Mutating a minibinder against a Thalassospira DUF4170 domain-containing protein

The site on this DUF4170 domain-containing protein from Thalassospira posed a mixed chemical problem. Tryptophan rings and small aliphatic side chains lay among charged and polar groups, so a binder had to cover a greasy surface without burying charges unpaired. All structures and outcomes described here were computed, not measured.

Target sequence: MAKYWVIGGTYQDTGFEKPIGEETKIGPFGSFEDAEQEWSKMAWQSVDDANSRYRIERLEEYWVVGGEYESTDFENPVGGEEERHGPFATFGDAEKAWSKLAWQHVDDCNYRYRVVEG

Starting binder, 65 residues: NITPKELERMMLDDLREALAKRDGEGHAMAVKGYKRRFHENGMMPSPPVLQEILELVVEMAELMQ

Co-folded model of the target and the binder:
Amino acid sequence: MAKYWVIGGTYQDTGFEKPIGEETKIGPFGSFEDAEQEWSKMAWQSVDDANSRYRIERLEEYWVVGGEYESTDFENPVGGEEERHGPFATFGDAEKAWSKLAWQHVDDCNYRYRVVEG
Amino acid sequence: NITPKELERMMLDDLREALAKRDGEGHAMAVKGYKRRFHENGMMPSPPVLQEILELVVEMAELMQ
């Protein structure tokens, strides 16, 4: 599931490249509409400051999920919960982690991993 | 009764006029005044108009630096 964030604050100039301090990060929001409402609030609140700016970012979070299961139907994880490895910023990074985990357990048919979003 | 669209148009018109006249003080006063006026009416600019307003505020600031 994609997650939306409102990110911004006060910047050193109207180039909006170098924040004064750290950027404010508000969220996550499950929809663009919810993020837009918060964006509007923040932007309007600071409209008289030309060096303040906010944006909506859609951020993907990738995870590798799985581990050992009680059987090869992969429905019941040993210990009751699946392992979660991440977050990874890109699918490629998650896939590399998946490959390492899958290879480590290649000789055990009860291990299975998958890449998921969020 | 004033509508949100009428108030948006008035604000944009006043900011554009101040920009054309290079009137930084008038521009800043208009932003303050419209923030109050929107608040008094329980309104906010719509997101597309707010984006336009933000661009005008930056443009004036860059002009006056």

On the target, E36, W39, S40, K41, A43, W44 and Q45 were helical, R53 was in a strand, and T14, F16, V47, D48 and A50 were in loops. The binder faced them mainly with its second and third helices and the loop between. Every mutation was in the binder, and each mutant was made from and compared with the template, the best design up to that point.

The first mutant combined K35Y and P47Y. In helix 2, K35 had lain against the target's W44 and V47, hydrogen-bonded to the backbone of Q45 and formed a salt bridge with D48. P47, in helix 3, had touched the target's E36. Against the template, the pair was predicted to give a poorer binder. No reliable bound structure emerged. Losing the lysine's charge and fitting in two aromatic rings were both plausible costs, but they could not be separated.

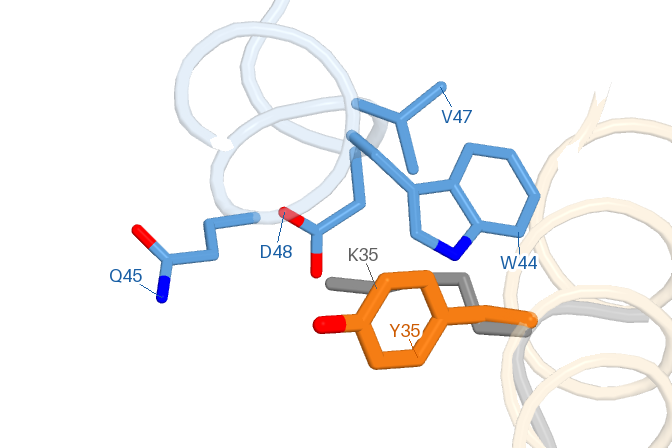
K35Y beside the target's W44, Q45, V47 and D48, with the old side chain in gray, the new one in orange and target residues in blue. The close-ups each come from a single predicted structure, whose polar contacts are dashed; a bond that most other predictions lack is treated as absent in the text.

M11F and V31I came next. M11, in helix 1, had touched the target's W44, and V31, in helix 2, the target's V47 and D48. So edited, the binder was expected to bind about as strongly as the template. F11 still met W44, while I31 kept D48 but not V47. The extra hydrophobic bulk apparently brought no net benefit.

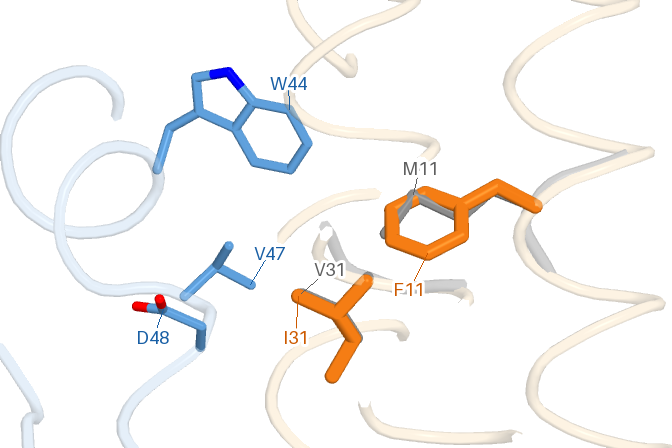
V31I and M11F with the target's W44, V47 and D48.

T3S changed a loop residue near the binder's N-terminus that had no lasting contact with the target. Predicted binding was roughly level with the template. The serine also stayed clear of the target, so removing a methyl group there probably mattered little.

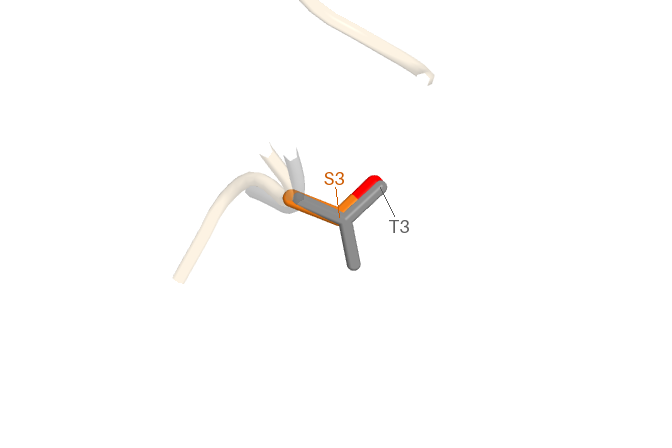
T3S, with no target residue near enough to be drawn.

L54E put an acid in place of a helix 3 leucine that had rested against the target's W39 and V47. The predicted affinity stayed about where it was. E54 lay against the target's R53 and formed a salt bridge with it. The binder's Q51 picked up W39, and its V31 lost V47. The new interactions may have roughly repaid the lost hydrophobic ones.

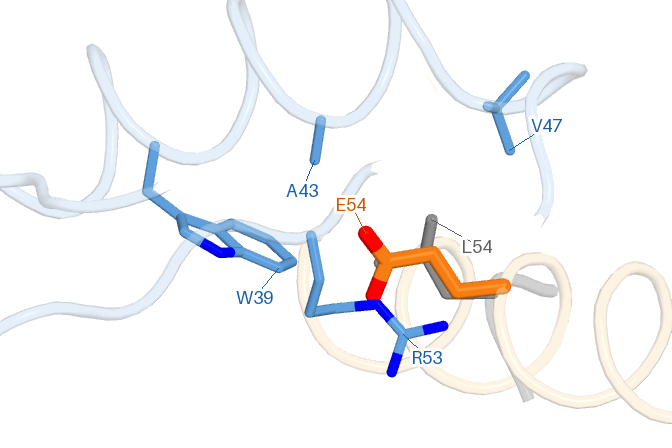
L54E among the target's W39, A43, V47 and R53.

L54A cut the same leucine, the neighbor of the target's W39 and V47, down to a methyl group. This was predicted to make a better binder, and the mutant became the template. A54 only grazed the target's V47 and R53. The binder's V31 lost V47, but its V58 now reached the target's A50. A smaller side chain may have let helix 3 settle more favorably against the target.

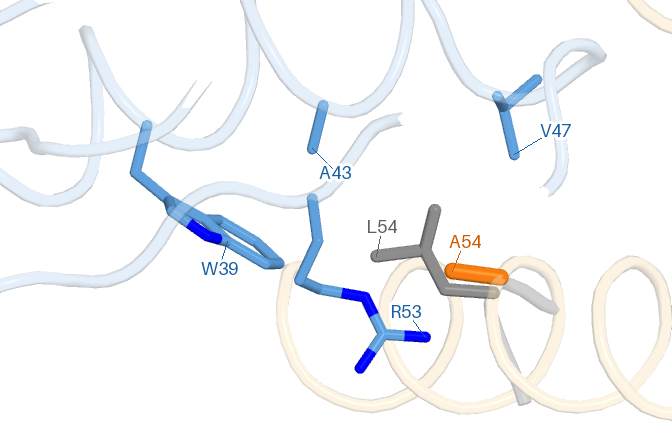
L54A with the target's W39, A43, V47 and R53.

L50S altered a helix 3 leucine that had nestled among the target's W39, S40, A43 and W44. The mutant was expected to bind far less strongly, and it could not be placed on the target with confidence. Serine was probably too small and polar to cover the surface between the tryptophans.

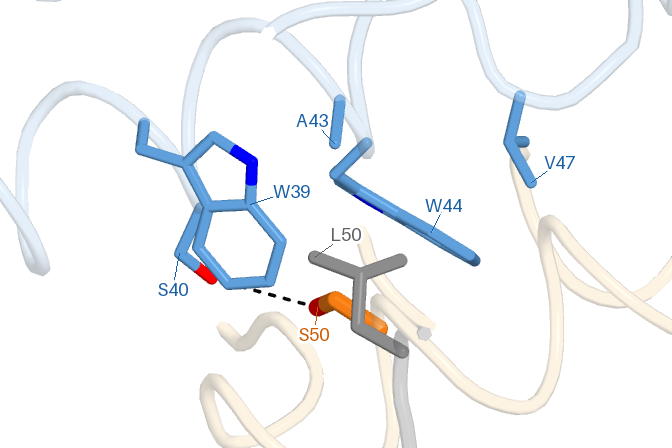
L50S with the target's W39, S40, A43, W44 and V47.

P4R was paired with A54L. P4, in helix 1, had been away from the interface, and A54 had brushed the target's V47 and R53. The computed result was a loss relative to the template. R4 found no partner. The restored leucine met the target's W39, A43 and V47, but the binder shifted and its V58 lost the target's A50. This fitted the idea that leucine held helix 3 in a less favorable position, although P4R may have contributed.

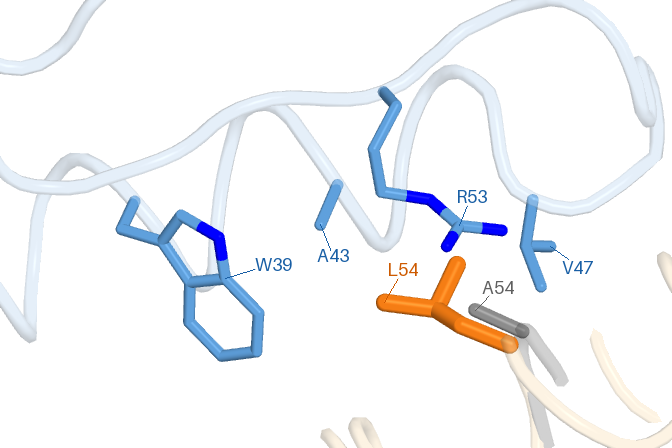
A54L near the target's W39, A43, V47 and R53.

F38I, E62H and Q65H were made together. F38, in helix 2, had leaned on the target's W44; E62, in helix 3, had touched and hydrogen-bonded to the target's T14; the terminal Q65 had no regular partner. The predicted affinity fell sharply, and no dependable complex was obtained. Losing the aromatic contact or the hydrogen bond could have been responsible, but no mutation was isolated.

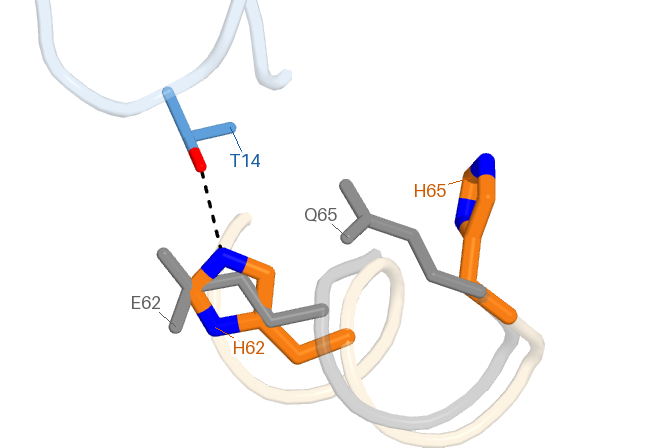
E62H and Q65H with the target's T14.

Another mutant carried P45M, P47R and V57H. The binder's loop residue P45 had touched the target's W44, while P47 and V57 in helix 3 had touched the target's E36 and A50, respectively. The set was predicted to leave a much poorer binder, with no trustworthy binding mode. Replacing the prolines may have loosened the turn into helix 3, or histidine may have fitted badly against the alanine.

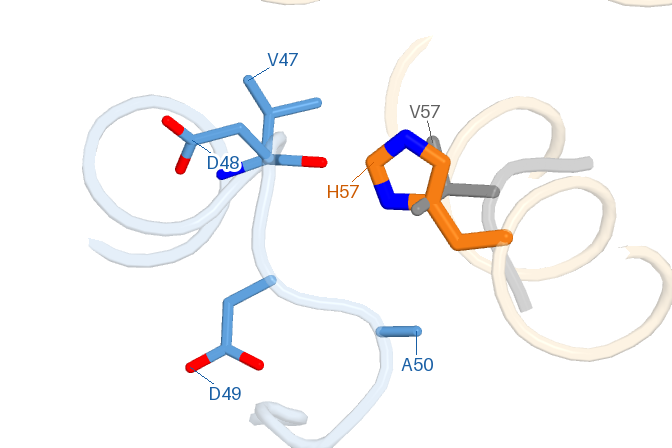
V57H beside the target's V47, D48, D49 and A50.

N41L, A54L and L63A followed. Neither N41 in helix 2 nor L63 in helix 3 had engaged the target consistently, and A54 had lightly touched the target's V47 and R53. This binder was expected to bind far more weakly, and its placement was uncertain. Leucine at 54 had been compatible with a defined complex before, so the other mutations probably added to the damage, perhaps through the binder's own fold. The contacts did not explain it.

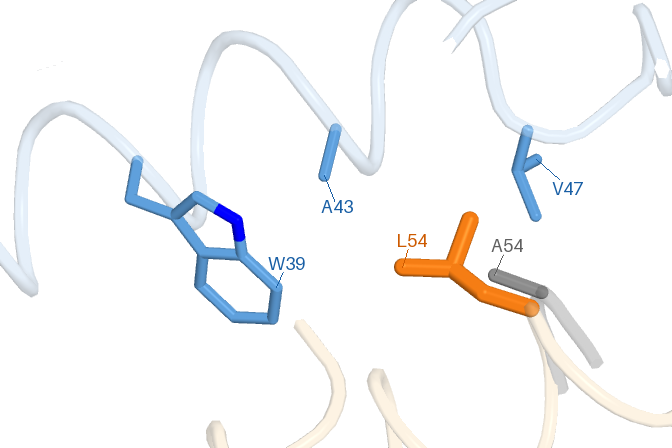
A54L with the target's W39, A43 and V47.

A54F alone put an aromatic ring where the alanine had skimmed the target's V47 and R53. Predicted binding showed a large loss, and no convincing complex formed. The ring was probably too bulky for a place where leucine and glutamate had fitted and alanine had done best.

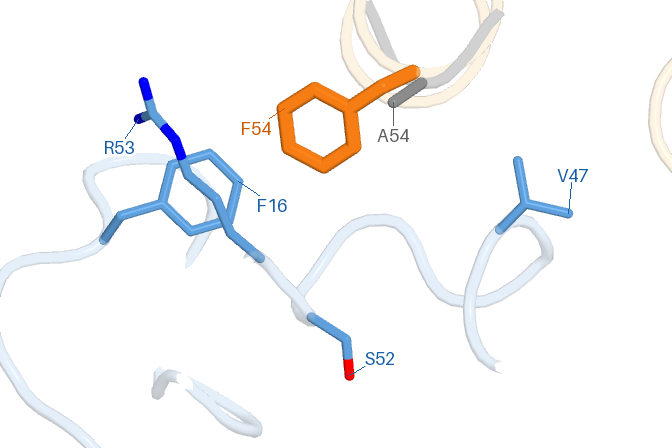
A54F with the target's F16, V47, S52 and R53.

K35L replaced the lysine that had touched the target's W44 and V47 and made polar bonds to the Q45 backbone and D48. The predicted affinity dropped steeply, with no well-defined bound structure. Leucine offered hydrophobic surface but no side-chain hydrogen-bond donor, which likely left the target's nearby polar groups without a partner.

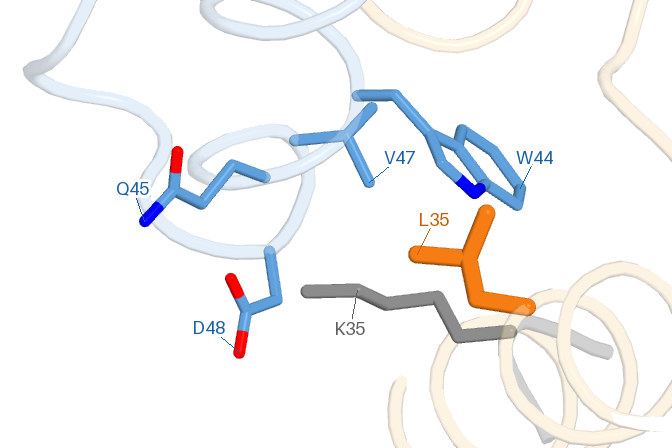
K35L, laid onto the earlier design's pose, with the target's W44, Q45, V47 and D48.

L50R introduced a long, charged side chain where leucine had sat among the target's W39, S40, A43 and W44. It was predicted to give a far poorer binder, and the mutant found no reliable position. Tryptophans can pair well with arginine, but here the cost of burying a large charged group probably dominated.

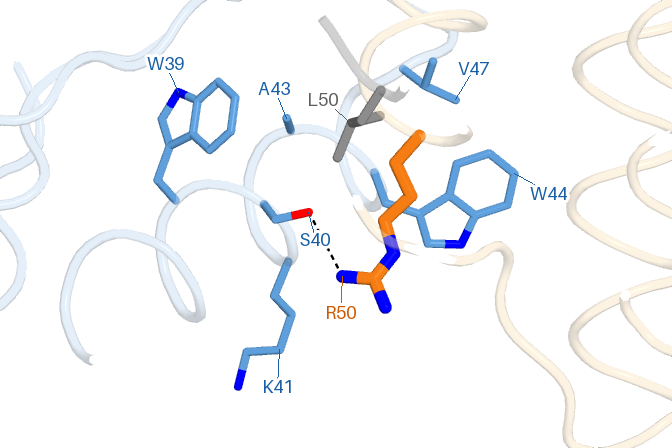
L50R with the target's W39, S40, K41, A43, W44 and V47.

V58W enlarged a helix 3 valine that had contacted the target's T14, F16 and A50. The mutant was expected to bind less strongly. W58 kept T14 and F16 and added a hydrogen bond to the T14 backbone, but it lost A50, and the binder's E62 no longer rested against T14. The indole seemed to disturb the fit by more than its hydrogen bond was worth.

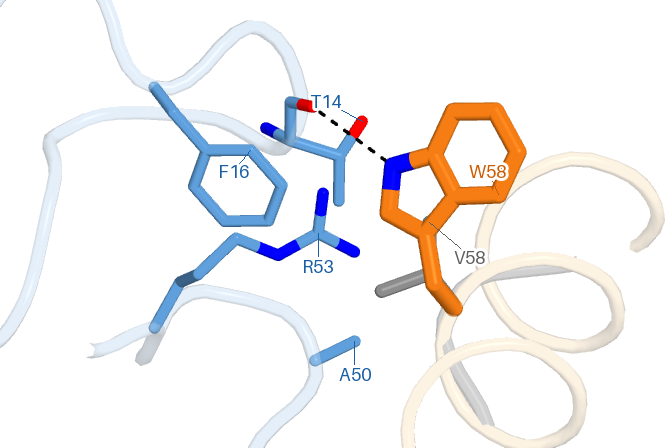
V58W among the target's T14, F16, A50 and R53.

L50I was combined with E62D. L50 had occupied the patch formed by the target's W39, S40, A43 and W44, and E62 had touched and hydrogen-bonded to the target's T14. The computed result was a gain, and this mutant became the template. I50 kept the leucine's partners, D62 kept the hydrogen bond without the packing, and the binder's I53 now reached the target's W44. Isoleucine preserved size and hydrophobicity while changing the branching, which may have improved the fit, but the credit belonged to the pair.

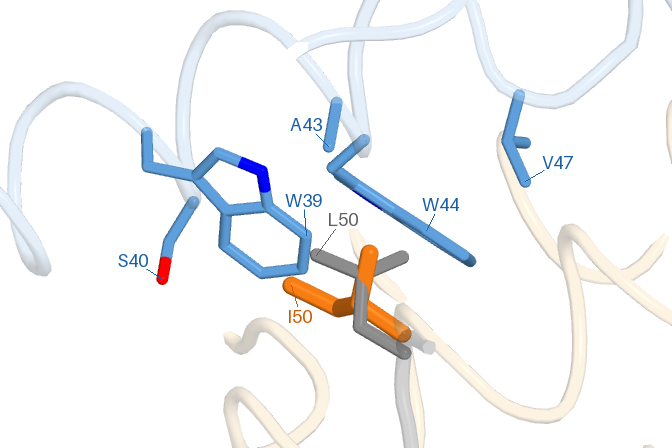
L50I with the target's W39, S40, A43, W44 and V47.

M11E, H27F and E40N were then made together. M11 had touched the target's W44, whereas H27 and E40, in helix 2, had no persistent target contacts. The predicted affinity fell. None of the new side chains held on to the target, although the binder's M44 gained the target's K41 and its V57 gained the target's D48. Losing the methionine's contact was one possible cost, but the contacts did not identify a cause.

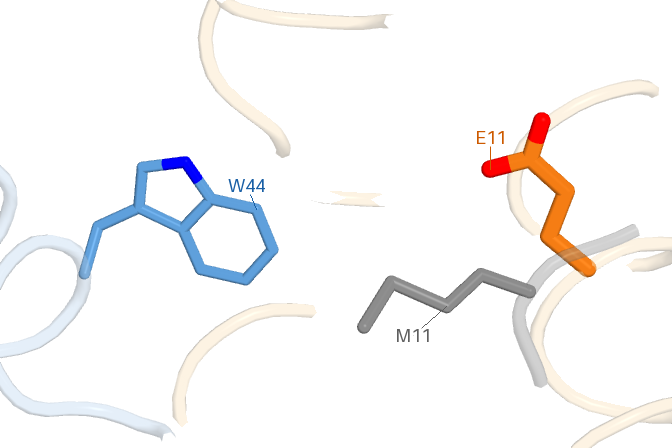
M11E with the target's W44.

M11E was also tried with K35Q and E55D. M11 had touched the target's W44; K35 had lain against the target's W44 and V47 while bonding to the Q45 backbone and D48; E55, in helix 3, had no stable partner. Against the template, the set was predicted to make a better binder, and it was kept. E11 only brushed W44. Q35 hydrogen-bonded to the W44 backbone and lay against W44, V47 and D48, while D55 formed a salt bridge with the target's R53. Elsewhere, the binder's K32 took over the salt bridge to D48, V31 regained V47, and Q51 met W39.

Unlike leucine, glutamine could still donate a hydrogen bond, which may explain why position 35 could give up its charge here. No mutation could be credited alone, and M11E, having appeared in both a predicted loss and a predicted gain, remained of uncertain value.

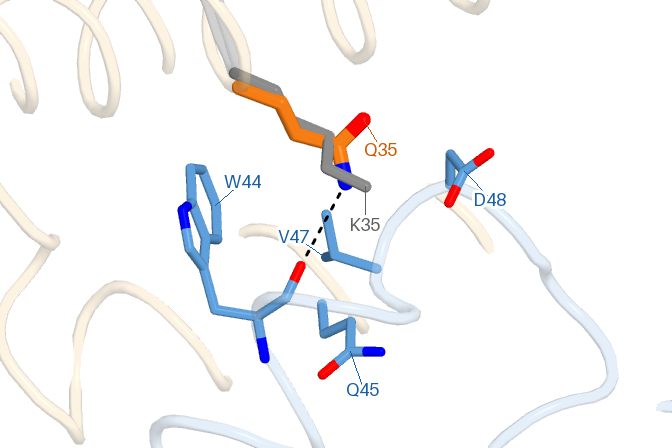
K35Q with the target's W44, Q45, V47 and D48.

That mutant was the best design overall, carrying M11E, K35Q, L50I, L54A, E55D and E62D. It was predicted to bind far better than the starting design, with a confidently modelled interface.

Final binder: NITPKELERMELDDLREALAKRDGEGHAMAVKGYQRRFHENGMMPSPPVIQEIADLVVEMADLMQ

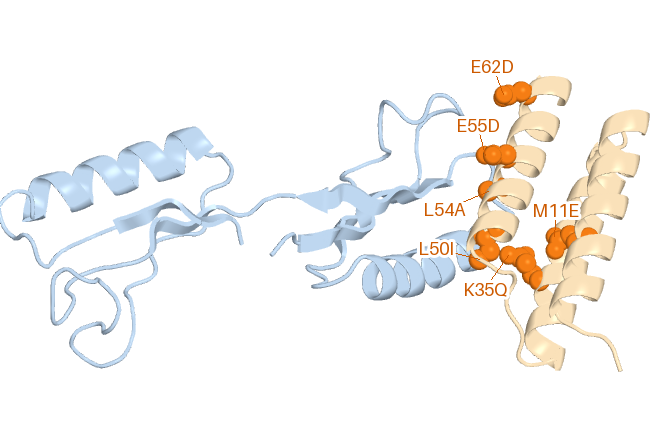
The whole final complex, with the target in pale blue, the binder in pale orange and the side chains that differ from the start as orange spheres.

The predictions favored a close-fitting hydrophobic center with polar partners around it. Binder position 50 called for a medium aliphatic side chain, isoleucine or leucine, among the target's W39, S40, A43 and W44. The binder's F38, M44, P45 and I53 also surrounded W44, though none was tested alone. Position 35 did best with a flexible hydrogen-bond donor, glutamine or lysine. Along helix 3, the predictions favored alanine at 54 and valine over tryptophan at 58, facing the target's T14, F16 and A50. At the rim, the best design paired its K32 with the target's D48, its D55 with the target's R53, and its D62 with the target's T14. The substitutions to avoid, on these predictions, were a small polar or long charged residue at 50, a purely hydrophobic one at 35, and large aromatic rings at 54 or 58.